The site on this exodeoxyribonuclease III from Pseudomonadota poses a mixed chemical problem. Its β-strands offer backbone groups that need precisely aligned hydrogen-bond partners, while the side chains around them range from aliphatic and aromatic to acidic. A binder, here a 65-residue miniprotein, has to accommodate both backbone and side chains in a single pose. Every structure and every effect on binding described here comes from a computational prediction, not a measurement.

Target sequence: MTNKLAWFERLIEYAQVLIESGHPVVLAGDYNVVPTDNDIYNPRSWRDNALLQPESRECFRRLVDQGWTDALRAMHGDERIYTYWDYLRRHRGKVFGLRIDHLLVSPALVPRLTAAEVDSWVRDLPNTSDHGPTWIEISSGKKSKLAGV

Starting binder: MSDKIRIVLPAEGEGLTPAILYDPEKNELTVKAKKKYIELITEQQKKFKKEYMLGVDVYVKEKKQ

In the starting model, the binder's first strand pairs with target Ile136 and Ile138, and its second with target Pro24 and Val26. Each mutant is made from, and compared with, the reference, meaning the best design so far. All substitutions are in the binder.

## Mutant 1: I5Y, F48R

Binder Ile5 pairs with target Ile138 and lies against it and Ser140, while Phe48, on the binder's helix, rests on target Val122 and Pro133. With tyrosine and arginine in their places, predicted affinity is much lower. No reliable pose emerges. Extra bulk on the strand or a charge on a nonpolar patch could be responsible.

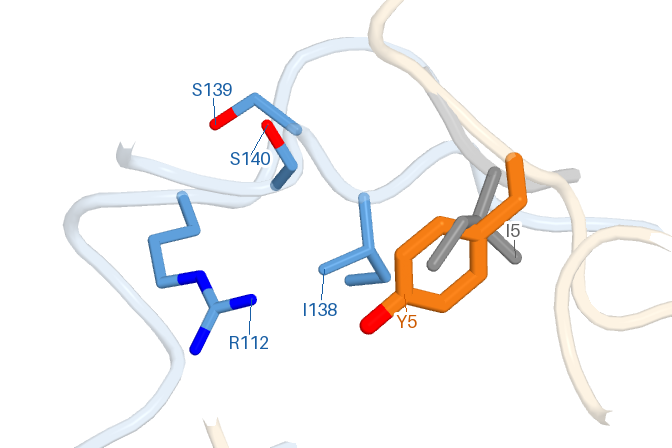
I5Y beside target Arg112, Ile138 and Ser140, with the old side chain gray, the new one orange and target residues blue. Here and below, any dashes link polar atoms that lie close in one sampled model; some don't hold up in repeat predictions, and the text doesn't count them.

## Mutant 2: S2P

Proline replaces binder Ser2, which only grazes target Ser140. Predicted affinity falls sharply, and the binder's placement becomes uncertain. So slight a contact does not explain this, though proline may constrain the backbone leading into the first strand.

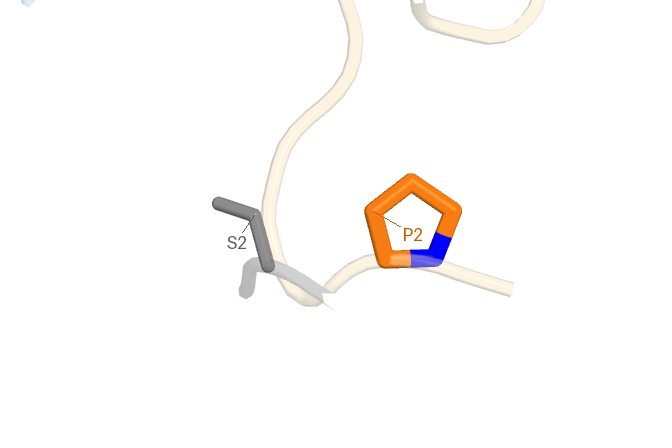
S2P, with no target residue near enough to draw.

## Mutant 3: F48T, Y52H

Binder Phe48 covers target Val122 and Pro133, and binder Tyr52 hydrogen-bonds to target Asp119 and leans on Trp135. Threonine and histidine here give much lower predicted affinity and no dependable pose. Shrinking both aromatics probably removes useful packing, but their effects cannot be separated.

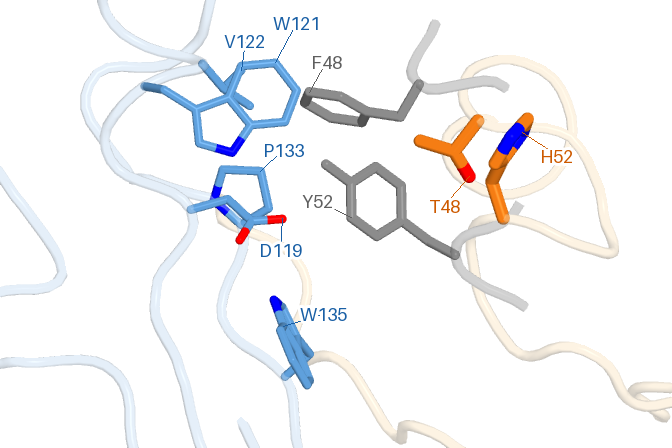
F48T and Y52H, overlaid on the reference pose, near target Asp119, Val122, Pro133 and Trp135.

## Mutant 4: D3W, I7P

Binder Asp3 and Ile7 make backbone hydrogen bonds to target Ser140 and Ile136, respectively. After both substitutions, predicted affinity is far lower, and the complex cannot be modelled with confidence. Proline is the natural suspect because it lacks the amide hydrogen used in strand pairing, although the tryptophan may contribute.

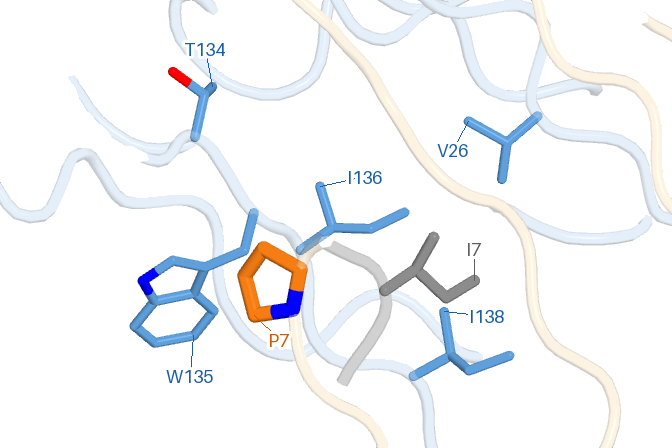
I7P, overlaid on the reference pose, near target Val26, Trp135, Ile136 and Ile138.

## Mutant 5: N27G

Asn27, in the binder's third strand, hydrogen-bonds to the backbone of target Gly141. The glycine mutant has much lower predicted affinity and no settled pose. Losing that bond, or loosening the strand, are both plausible causes.

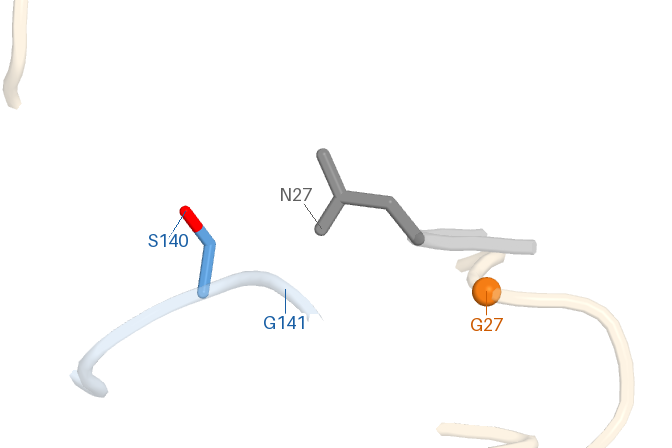
N27G, overlaid on the reference pose, beside target Ser140 and Gly141.

## Mutant 6: K4M, I20E

Binder Lys4 forms a salt bridge with target Glu137, and binder Ile20 pairs with the backbone of target Val26. Predicted affinity is much lower with methionine and glutamate, and the pose is unreliable. Either removing the charge pair or placing a carboxylate near a hydrophobic strand could account for it.

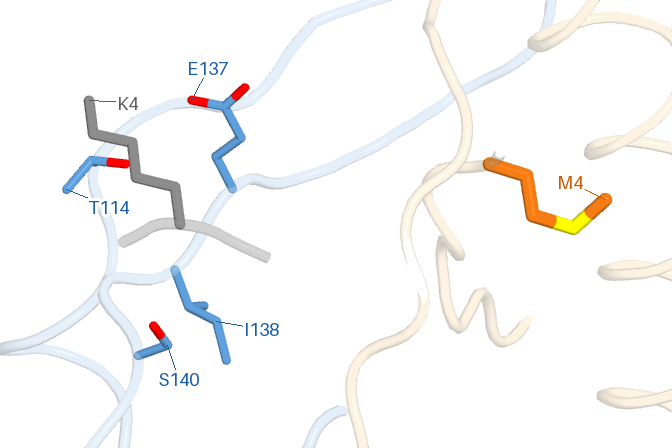
K4M, overlaid on the reference pose, near target Thr114, Glu137, Ile138 and Ser140.

## Mutant 7: I5R

Arginine replaces binder Ile5, next to target Ile138 and Ser140. This alone makes predicted affinity far lower and leaves no trustworthy pose. Together with the tyrosine in mutant 1, it suggests that this strand position prefers a compact, β-branched hydrophobe.

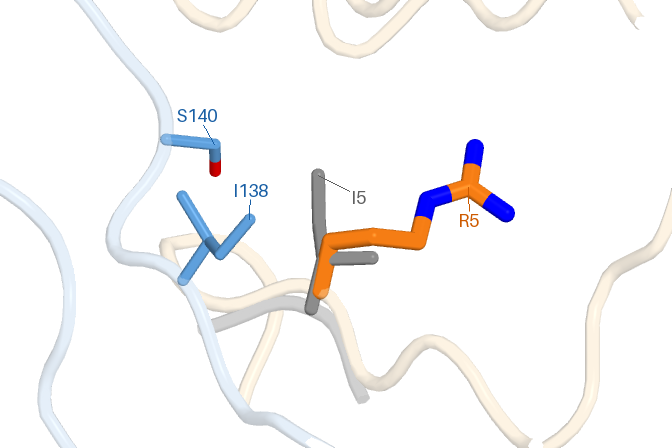
I5R beside target Ile138 and Ser140.

## Mutant 8: L9I, E14Q, L16I

In the loop after the binder's first strand, Leu9 contacts target Ala28 and Leu103 and bonds to the Thr134 backbone. Binder Glu14 skims target Asp30 and Asn32, and binder Leu16 skims target Ala28 and Gly29. Predicted affinity is higher, and this mutant becomes the reference.

Ile9 keeps the old contacts and adds packing against target Gly29, Asp101 and Thr134. Gln14 settles on target Asn32, and binder Gly15 and Ile16 make backbone hydrogen bonds to target Asp30. A better-seated loop seems to outweigh the loss of binder Phe48's contact with target Val122 and binder Tyr52's bond to target Asp119, but no single substitution can take the credit.

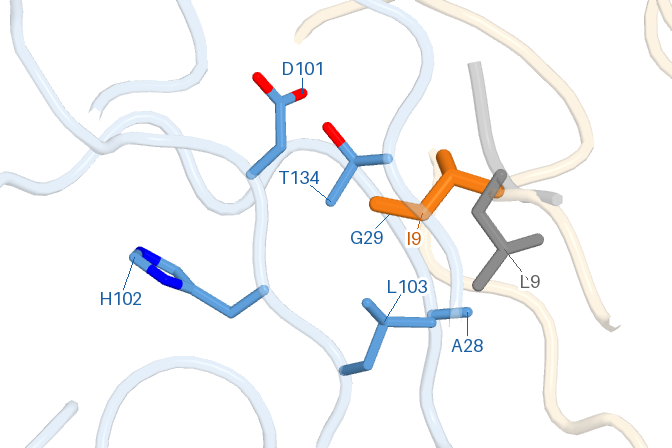
L9I among target Ala28, Gly29, Asp101, His102, Leu103 and Thr134.

## Mutant 9: T17I

Binder Thr17 sits against target Trp7, Gly29 and Tyr31. Isoleucine raises predicted affinity and is carried forward. It keeps those neighbours and adds target Asp30, although binder Ile16 loses its backbone bond to that residue. Retaining the β-branch while exchanging a hydroxyl for more hydrocarbon probably suits the aromatic surroundings.

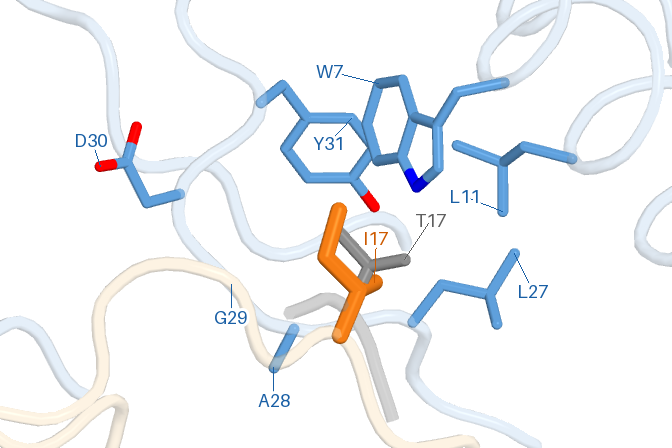
T17I among target Trp7, Leu11, Leu27, Gly29, Asp30 and Tyr31.

## Mutant 10: I9F, Q14P, I16M

In the current reference, binder Ile9 touches target Ala28, Gly29, Asp101, His102, Leu103 and Thr134. Binder Gln14 hydrogen-bonds to target His131, while Ile16 makes only glancing contact. The mutant's predicted affinity is lower. Phe9 reaches target Val26 but gives up packing on Gly29, Asp101, His102 and Thr134, and Pro14 loses the bond to target His131. Either loss could matter.

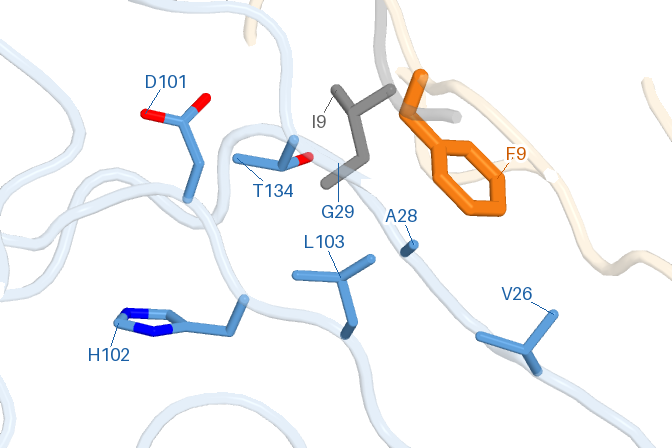
I9F with target Val26, Ala28, Gly29, Asp101 and Leu103.

## Mutant 11: P10L

Binder Pro10 has no persistent contact with the target. With leucine, predicted affinity is lower. The new residue makes no lasting contact either, so the contacts offer no explanation; proline may help hold the loop's shape.

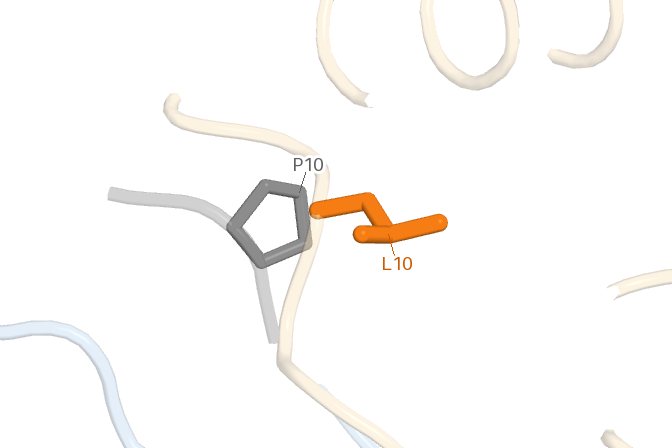
P10L, with no target residue close enough to show.

## Mutant 12: M1Q, I9F

Binder Met1 has no stable partner on the target, whereas Ile9 nestles among target Ala28, Asp101, Leu103 and their neighbours. Changing both gives much lower predicted affinity. Gln1 stays free, and Phe9 again gains target Val26 while losing contacts that include Gly29 and Asp101, making it the likelier cause.

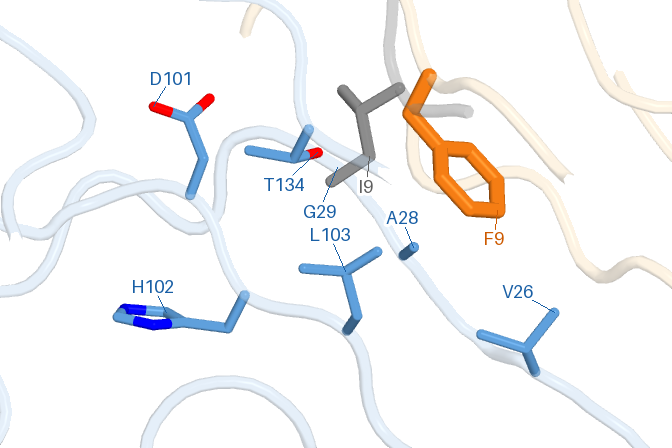
I9F near target Val26, Gly29, Asp101, His102 and Thr134.

## Mutant 13: E25D, K63M

Binder Glu25 and Lys63 touch target Lys142 and Tyr14, respectively, in the starting model, but neither holds a steady contact in the reference. Predicted affinity is higher with aspartate and methionine, and both pass into the new reference. Asp25 only brushes target Lys142, while Met63 lies against target Tyr14. Methionine on an aromatic ring is an appealing explanation, though it is not tested alone.

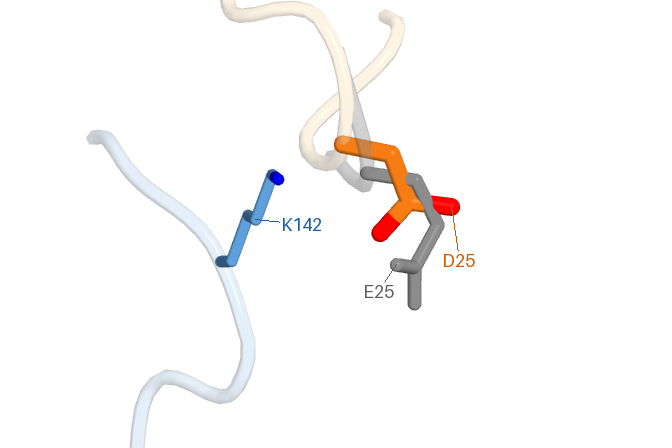
E25D beside target Lys142.

## Mutant 14: I9F, L54K

Binder Ile9 now contacts target Ala28, Gly29, Asp101, Leu103 and Thr134, and binder Leu54 has no regular target contact. Predicted affinity drops steeply with these substitutions. Phe9 still hydrogen-bonds to target Thr134 but packs only against Ala28, suggesting a poor fit. Lys54 remains unengaged, so any effect it has is probably indirect.

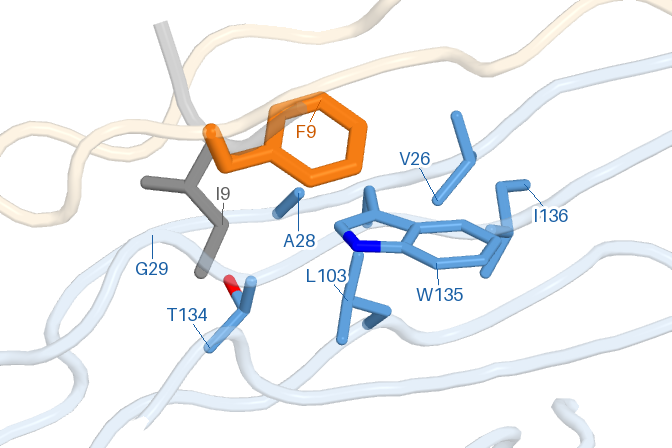
I9F near target Val26, Ala28, Leu103 and Thr134.

## Mutant 15: I9F, P18L, L21V

Alongside Ile9 in its pocket, this mutant changes binder Pro18, backbone-bonded to target Ala28, and binder Leu21, which rests on target Val25. The result is lower predicted affinity. Leu18 preserves the backbone bond, and Val21 touches target His23 as well as Val25. Phe9 loses target Gly29 and Asp101, and binder Glu12 loses its hydrogen bond to target Ser129, which together may explain the decline.

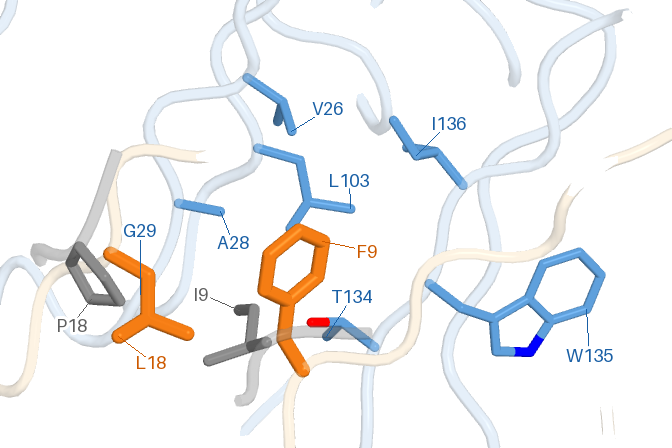
I9F and P18L near target Val26, Ala28, Gly29, Leu103 and Thr134.

## Mutant 16: A11S

Serine adds a hydroxyl to binder Ala11, a loop residue without a consistent target contact. Predicted affinity is much lower. Ser11 just reaches target Gly29; elsewhere, binder Tyr52 leaves target Trp135 and binder Ile7 gains target Val26. These small shifts do not readily explain so large an effect.

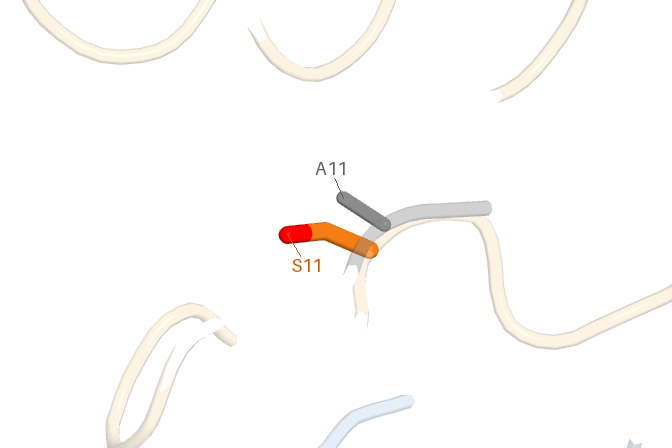
A11S, with no target residue within drawing distance.

## Mutant 17: I9F

Here phenylalanine alone replaces binder Ile9, amid target Ala28, Gly29, Asp101, Leu103 and Thr134. Predicted affinity is far lower. The ring gains target Val26 but loses packing on Gly29, Asp101 and Thr134, and binder Ile7, Leu21 and Tyr52 lose contact with target Ile138, Val25 and Trp135, respectively. Phenylalanine is therefore sufficient for the drop, probably because it is too large to sit where isoleucine does.

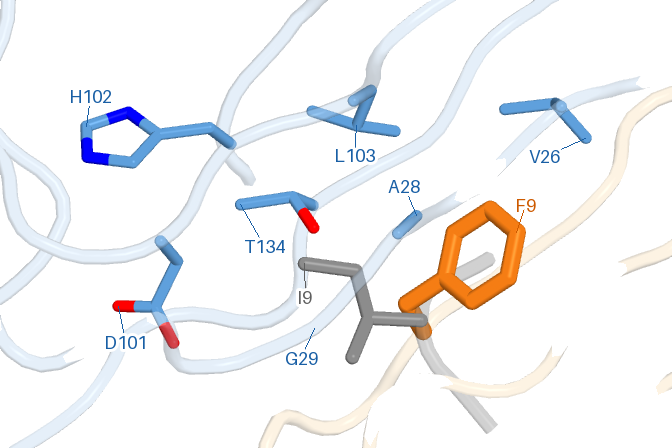
I9F among target Val26, Ala28, Gly29, Asp101, Leu103 and Thr134.

## What the target wants

The best design is mutant 13, which carries L9I, E14Q, L16I, T17I, E25D and K63M. Its interface is confidently modelled, and its predicted affinity is much higher than the starting binder's.

Final binder: MSDKIRIVIPAEGQGIIPAILYDPDKNELTVKAKKKYIELITEQQKKFKKEYMLGVDVYVKEMKQ

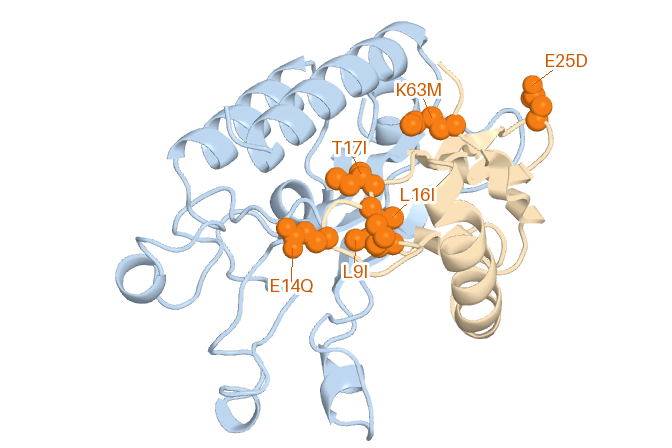
The final complex, with the target pale blue, the binder pale orange and side chains that differ from the start as orange spheres.

The predictions favor a binder that pairs its backbone with both target segments: binder positions 3, 5, 7 and 9 along target Ser140 to Thr134, and positions 15, 18, 20 and 22 along target Asp30 to Pro24. On that framework they favor β-branched hydrophobes, with binder Ile5 and Ile7 on the first strand, Ile9 beside target Ala28 and Leu103, and Ile17 against target Trp7 and Tyr31.

Around this core, the best model has binder Lys4 and Arg6 paired with target Glu137, binder Tyr22 on target Leu109 and Arg112, binder Tyr52 on target Trp135, and binder Met63 on target Tyr14, although none is tested individually.

The predictions disfavor phenylalanine at binder position 9, arginine at 5, proline at 2 and glycine at 27. From combined substitutions only, they also argue against proline at 7, an acid at 20 and polar replacements for Phe48. Binder Pro10 and Ala11 are best retained, since changing either lowers predicted affinity even though neither steadily touches the target.